Biochemist: The target is ABC-three component system middle component 6, from Vibrionaceae: MYKLIETSENIEYSLPVIGANIITIIKSSKKRMTVYELLNKISKNHPSYGENRVMQSLVFLYAINAIDLKEPYIEVSDDN

The starting antibody Fv, with each chain numbered sequentially, is: VH: QITLKESGPTLVKPTQTLTLTCTVSGFPIILLIFHWIRQPPGKALEWLGVIWMSGKKAYNAAFMSRLTITKDNSKNQVVLTMNNMDPVDTATYYCARDFYGLGVFDYWGQGTLVTVSS VL: DIQMTQSPSSLSASVGDRVTITCKASQDIYNKLAWYQQKPGKAPKLLIYDASTLQTGVPDRFSGSGYGTDFTFTISSLQPEDIATYFCQQAYDYPLTFGQGTKLEIK

Structure prediction before any mutation:
């Protein structure tokens, strides 16, 4: 089970807040993104997040159907 | 903190089927990519195959007729099945995490030596 | 299949020496090459990927260069803990393939 917020940390490091930043990066991209490309981009924009927390947020987004997997790419889910 | 551990039989007779389980701890495998790689004693590493996030697979053509890779997201396990084992299949078998689709391996299990002998 | 030819097969050097290992691919793999360190009885450890990018936590005395078919791995100043076998691996096309390794020893 993954925590949404660590007990000793600022809410800006919570999985939903990191998840919102992930969504913004994917939506603002002109090209389809892989997990590797996303990790590179978010590490430049938010170097304090760390790989593990970003990946936990990505798993969270996938679990709530906010993102789709079109391997090797990840995409924001389409509401059709 | 992610750790991988291979488990299964260490001795297999010729023609038997080998099943190895890679148990992953410290992170869910649902958005991770895993490979199986083996190393015959004193020889180079040999890539066996990959299972992607979606469960899509690719196998080394040299082994694909007798090789199956599966995963169980609920158990956090990746499983290798290899039919019709032969003494030349004696090797240390590794599971390894793909570095986010780059085809390089940033985490490896400790490996398990499988000996195929009468 | 893409063949990876690594040289030398073994190498003996002194602490503080600069060590160079080469790897040649049988076809263009662009920058899709990795270098691993393997100590006896242990799994390989990733040092370098994309030919020249240092993996997190790897000392900066390790470096890589190359593009296309010819690649070089360098240890700028050999340390006692660097005794190991070193492998290249192409990550361009399946099946993924490895060099046969260079066994590095300290004099």
């Amino acid at each position: 089970m993954y925590k949404l917020i660590e007990t000793s940390e600022n809410i800006e490091y919570s999985l939903p807040v990191i998840g919102a930043n992930i969504i913004t990066i994917i939506k603002s991209s002109k090209k389809r993104m892989t997990v590797y490309e996303l990790l590179n981009k978010i590490s430049k924009n938010h170097p304090s997040y760390g790989e593990n927390r970003v990946m936990q947020s990505l798993v969270f987004l996938y679990a709530i159907n906010a993102i789709d997997l079109k391997e090797p790419y990840i995409e924001v889910s389409d509401d059709n | 903190q992610i750790t991988l551990k291979e488990s299964g039989p260490t001795l297999v007779k010729p023609t038997q089927t080998l099943t190895l389980t890679c148990t992953v701890s410290g992170f869910p495998i649902i958005l991770l990519i895993f490979h199986w790689i083996r190393q015959p004693p004193g020889k180079a590493l040999e890539w066996l195959g990959v299972i992607w996030m979606s469960g899509k697979k690719a196998y080394n053509a040299a082994f694909m007729s007798r090789l199956t890779i599966t995963k169980d997201n609920s158990k956090n396990q990746v499983v290798l099945t290899m039919n019709n084992m032969d003494p030349v299949d004696t090797a240390t078998y590794y599971c390894a995490r793909d570095f986010y689709g780059l085809g390089v391996f940033d985490y490896w299990g400790q490996g398990t030596l499988v000996t195929v002998s009468s | 299949d893409i063949q990876m030819t690594q040289s030398p097969s073994s190498l003996s050097a002194s602490v503080g020496d600069r060590v160079t290992i080469t790897c040649k691919a049988s076809q263009d793999i662009y920058n899709k090459l990795a270098w691993y360190q393997q100590k006896p009885g242990k799994a390989p450890k990733l040092l370098i990927y994309d030919a020249s990018t240092l993996q997190t936590g790897v000392p900066d005395r390790f470096s890589g260069s190359g593009y296309g078919t010819d690649f070089t791995f360098t240890i700028s100043s050999l340390q006692p803990e660097d005794i190991a076998t070193y492998f290249c691996q192409q990550a361009y096309d399946y099946p993924l393939t490895f060099g046969q390794g260079t066994k590095l020893e300290i004099k």

Structural biologist: All the structures and binding changes here are computed predictions, not measurements.

Biochemist: How does binding shift, if at all, with heavy S54N?

Structural biologist: It is predicted to shift sharply downward, so the parent sequence stays. Heavy Ser54, in CDR-H2, makes both backbone and side-chain hydrogen bonds to target Glu71. Asparagine may be too large for that arrangement, but the mutant has no reliable modelled placement to show it.

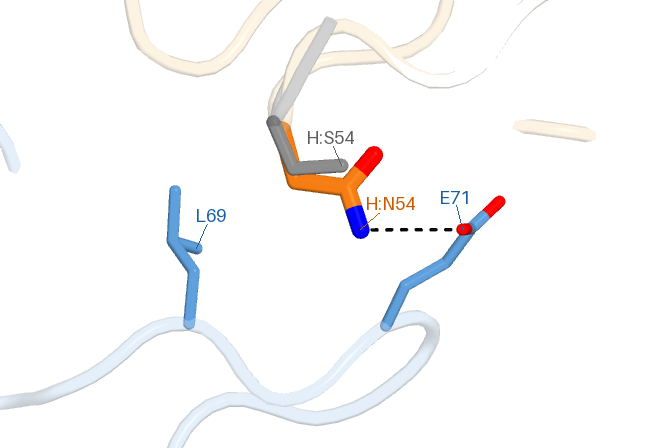
Heavy S54N beside target Leu69 and Glu71, with the old side chain gray, the new one orange and target residues blue. Each close-up shows one of several predicted models, with close polar atoms joined by dashes; a bond that most other predictions lack is treated as absent in the text.

Biochemist: What happens to binding with heavy P28S, M53R and F99L together?

Structural biologist: Predicted binding decreases greatly, and none is kept. In the parent sequence, heavy Pro28 touches target Val59, heavy Met53 lies against target Val35, Leu69 and Glu71, and heavy Phe99 meets target Tyr36. The new contacts are uncertain. Arginine may suit methionine's partly nonpolar site poorly, though any of the three could be responsible.

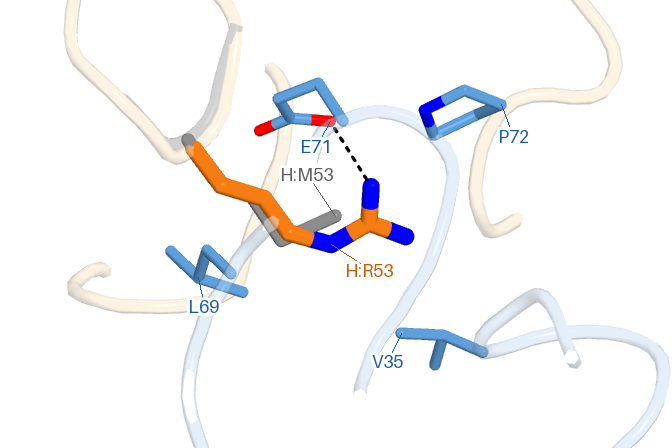
Heavy M53R with target Val35, Leu69, Glu71 and Pro72.

Biochemist: Any binding penalty from heavy F27Q, S54I and Y100W?

Structural biologist: Yes, a predicted penalty, so they are dropped. Heavy Phe27 covers target Met55, Gln56 and Val59. Heavy Tyr100, in CDR-H3, nestles among target Val35, Tyr36, Leu39 and Met55 and hydrogen-bonds to target Glu51. The mutant gives up a ring at 27 and hydroxyls at 54 and 100, but its structure is too uncertain to say which matters.

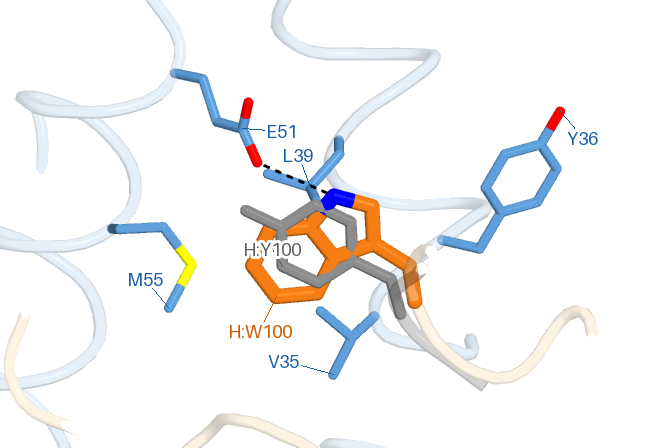
Heavy Y100W among target Val35, Tyr36, Leu39, Glu51 and Met55.

Biochemist: True or false: combining heavy P28M, Y100W and L102V strengthens binding.

Structural biologist: False; modelled binding gets much weaker, and the parent sequence stands. Heavy Tyr100 and Leu102 both lean on target Tyr36. Enlarging one while shortening the other could spoil their fit, although no dependable complex emerges and P28M may contribute.

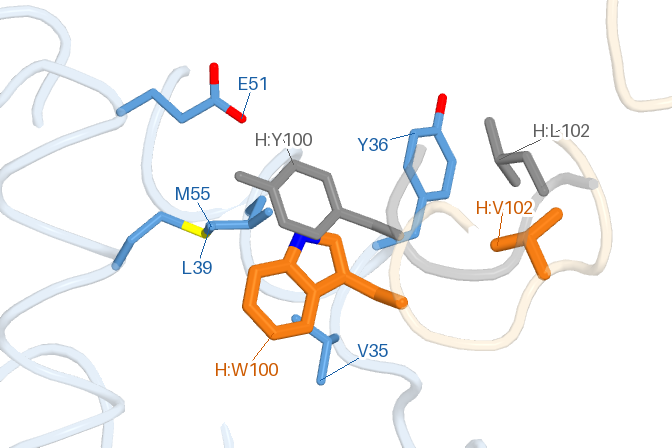
Heavy Y100W and L102V near target Val35, Tyr36, Leu39, Glu51 and Met55.

Biochemist: Does binding shift with heavy S54G?

Structural biologist: It shifts upward in the prediction, and this mutant becomes the parent sequence. Glycine loses the side-chain hydrogen bond to target Glu71 but keeps the backbone one. Its small size and flexibility may let the loop settle more comfortably. Elsewhere, heavy Asp106 no longer sits close to target Glu51, which may ease repulsion between their negative charges.

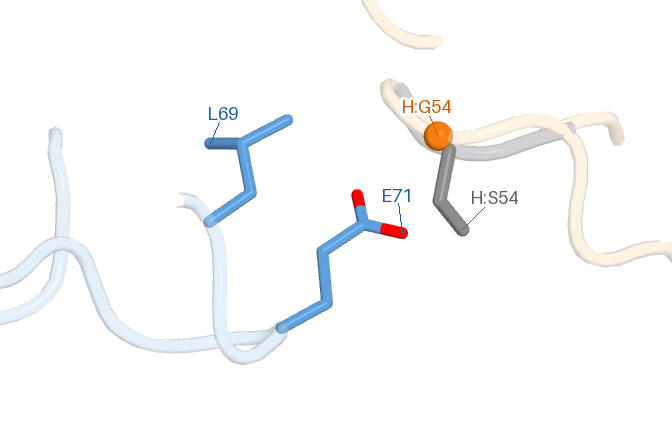
Heavy S54G beside target Leu69 and Glu71.

Biochemist: Suppose heavy G54S, F99L and G103P go in. What happens to binding?

Structural biologist: Computed binding decreases steeply, so heavy Gly54 stays and the others are dropped too. Serine regains its side-chain bond to target Glu71, but heavy Leu99 only grazes target Tyr36, where phenylalanine rests against it. Heavy Leu31 also loses the contact it makes with target Leu69 in the parent sequence. Heavy position 103 makes no lasting contact either way, though proline could distort CDR-H3.

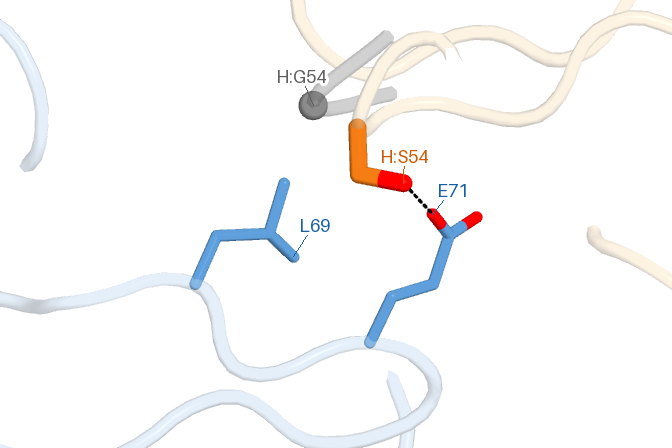
Heavy G54S beside target Leu69 and Glu71.

Biochemist: Is there a binding penalty from heavy A58S?

Structural biologist: None is predicted, and no bonus either, so alanine stays. Neither side chain at this CDR-H2 position steadily touches the target, which probably explains the indifference.

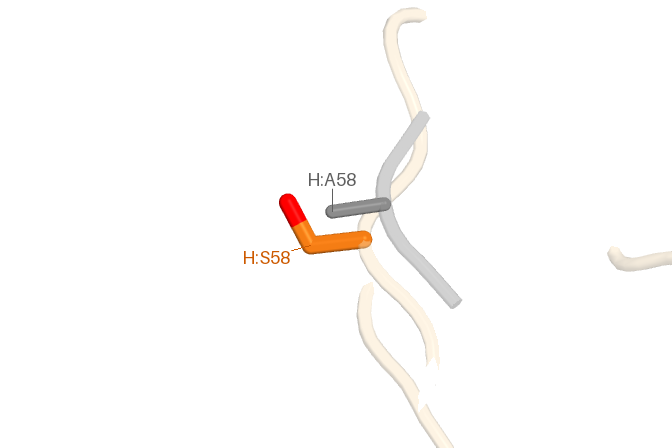
Heavy A58S, with no target residue near enough to draw.

Biochemist: True or false: heavy L31D, W52Y and L102F together strengthen binding.

Structural biologist: False; binding is expected to be far weaker, and they are discarded. Heavy Leu31, in CDR-H1, fits against target Leu58, Val59, Tyr62 and Leu69, a hydrophobic patch where burying aspartate's charge is likely costly. However, the mutant cannot be placed with confidence, and it also alters heavy Trp52 against target Glu71 and Pro72, and heavy Leu102 against target Tyr36.

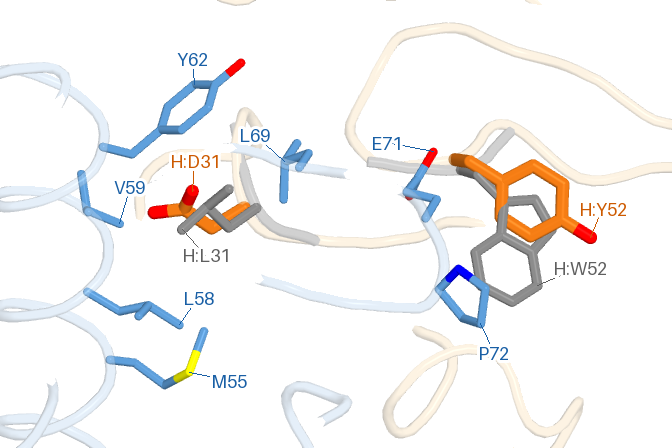
Heavy L31D and W52Y, laid onto the parent's pose, near target Leu58, Val59, Tyr62, Leu69, Glu71 and Pro72.

Biochemist: Which way, if any, does binding shift with heavy P28T?

Structural biologist: Predicted binding shifts upward, and threonine joins the parent sequence. Heavy Pro28 has no steady contact in the Gly54 background, whereas threonine rests against target Val59. Its methyl group may suit that nonpolar neighbour, or removing proline may free CDR-H1 to approach.

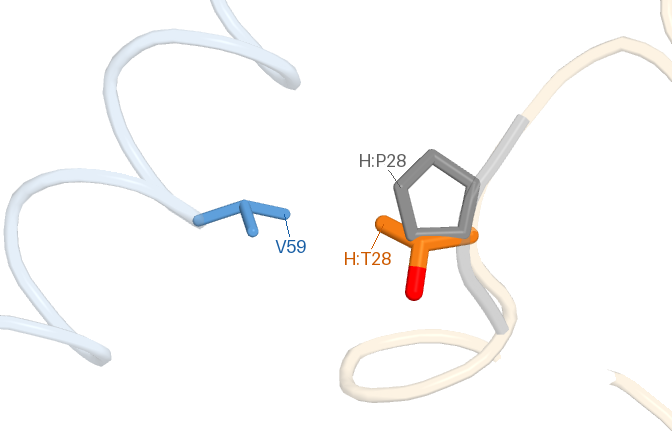
Heavy P28T next to target Val59.

Biochemist: What happens to binding on introducing heavy F27N?

Structural biologist: Modelled binding decreases, so phenylalanine stays. Its ring spreads across target Asn52, Met55, Gln56 and Val59, while asparagine offers just a hydrogen bond to target Asn52. That apparently cannot replace broad packing along the helix.

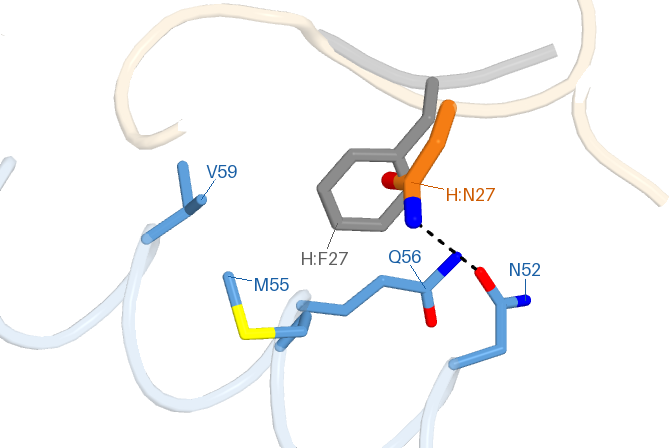
Heavy F27N with target Asn52, Met55, Gln56 and Val59.

Biochemist: Any penalty from heavy L31G?

Structural biologist: Yes, a large predicted penalty, and leucine is retained. Glycine has no side chain to lay against target Leu58, Val59, Tyr62 and Leu69, and the mutant finds no convincing bound position. Since this replacement comes alone, it suggests that filling the hydrophobic patch matters greatly.

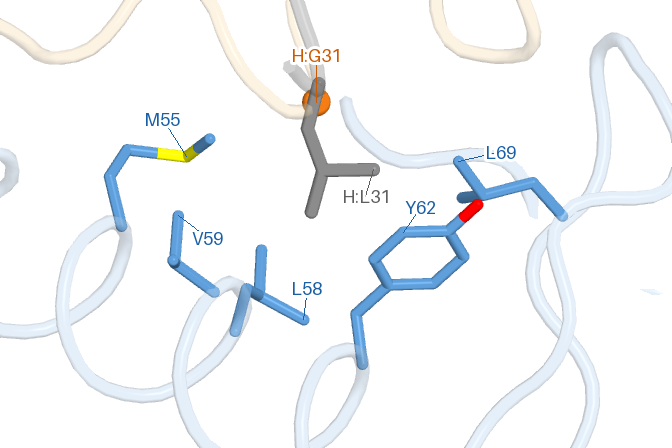
Heavy L31G facing target Met55, Leu58, Val59, Tyr62 and Leu69.

Biochemist: True or false: light Y30S, Y49R and D93S together strengthen binding.

Structural biologist: True, computed binding improves, and all three enter the parent sequence. Light Tyr49, a framework residue, hardly reaches target Tyr36, whereas arginine lies against it and forms a hydrogen bond. That long, flexible side chain may help, but it cannot take sole credit. Light positions 30 and 93 lack steady contacts before and after, yet could act indirectly.

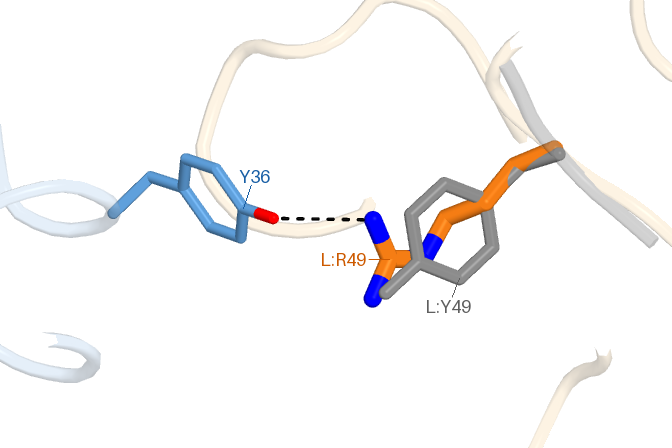
Light Y49R beside target Tyr36.

Biochemist: How does binding shift, if at all, with heavy W52K?

Structural biologist: It shows essentially no predicted shift, so tryptophan stays. Heavy Trp52 touches target Glu71 and Pro72, while lysine keeps only Glu71. Heavy Leu31 also loses target Leu69, and heavy Tyr100 loses target Val35. The contacts don't explain why these losses are tolerated.

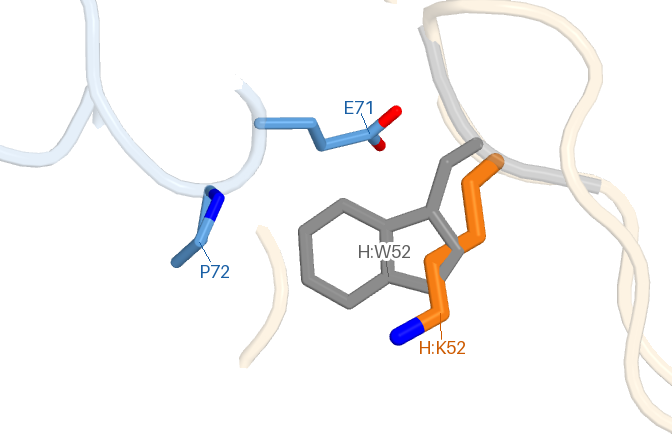
Heavy W52K with target Glu71 and Pro72.

Biochemist: With heavy I30R, G54P and Y100W, what happens to binding?

Structural biologist: It is predicted to decrease greatly, and none carries forward. Heavy Ile30 covers target Val59 and Tyr62, where a charge may be unwelcome. Proline could disrupt the backbone bond to target Glu71, and tryptophan lacks tyrosine's hydroxyl for target Glu51. With no trustworthy mutant structure, these remain possibilities.

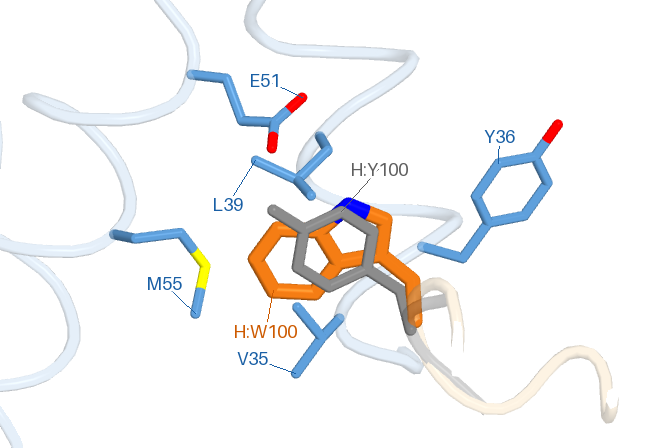
Heavy Y100W, laid onto the parent's pose, among target Val35, Tyr36, Leu39, Glu51 and Met55.

Biochemist: Any binding penalty from heavy T28G and G54R with light R49Y?

Structural biologist: Yes, a large one in the prediction, so the parent sequence is unchanged. Heavy Gly28 loses threonine's contact with target Val59, and heavy Phe27 lets go of target Gln56 and Val59. Heavy Arg54 keeps the backbone bond to target Glu71, touches target Leu69 and Glu71, and hydrogen-bonds to the Leu69 backbone. Light Tyr49 here contacts target Tyr36 much as arginine does. The CDR-H1 losses may outweigh the added contacts.

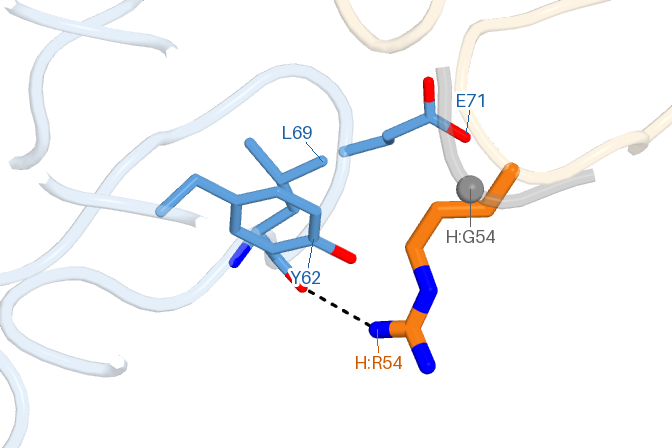
Heavy G54R near target Tyr62, Leu69 and Glu71.

Biochemist: Which design comes out best overall?

Structural biologist: The one with heavy P28T and S54G plus light Y30S, Y49R and D93S. It has a confidently modelled interface and is predicted to bind far better than the start: VH: QITLKESGPTLVKPTQTLTLTCTVSGFTIILLIFHWIRQPPGKALEWLGVIWMGGKKAYNAAFMSRLTITKDNSKNQVVLTMNNMDPVDTATYYCARDFYGLGVFDYWGQGTLVTVSS VL: DIQMTQSPSSLSASVGDRVTITCKASQDISNKLAWYQQKPGKAPKLLIRDASTLQTGVPDRFSGSGYGTDFTFTISSLQPEDIATYFCQQAYSYPLTFGQGTKLEIK

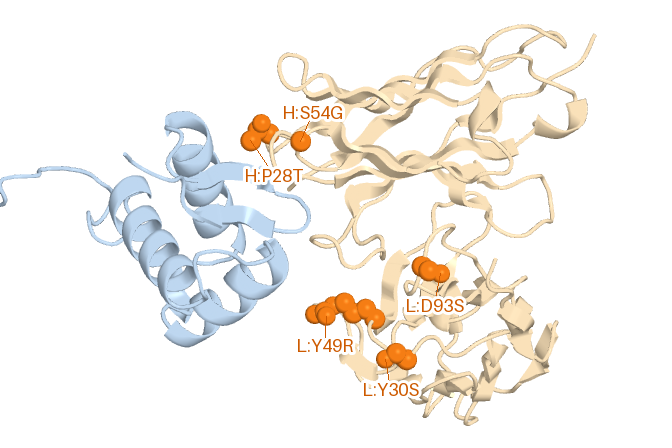
The final complex, with the target pale blue, the binder pale orange and side chains that differ from the start as orange spheres.

Biochemist: So what does this target want from a binder?

Structural biologist: The predictions favor nonpolar coverage around target Val59 and Tyr62. Single replacements support an aromatic ring at heavy 27, threonine at heavy 28 and leucine at heavy 31, with heavy Ile30 packing alongside. At target Glu71, they favor a backbone hydrogen bond from tiny heavy Gly54, next to heavy Met53, while heavy 52 accepts tryptophan or lysine.

Target Tyr36 is surrounded by heavy Phe99, Tyr100 and Leu102 and light Arg49, and target Glu51 takes a hydrogen bond from heavy Tyr100 and a salt bridge from heavy Arg97. None of these is tested alone, though every mutant containing heavy Y100W fares worse. The predictions argue against stripping or charging the hydrophobic side chain at heavy 31, enlarging heavy 54, and trading broad packing for an isolated hydrogen bond.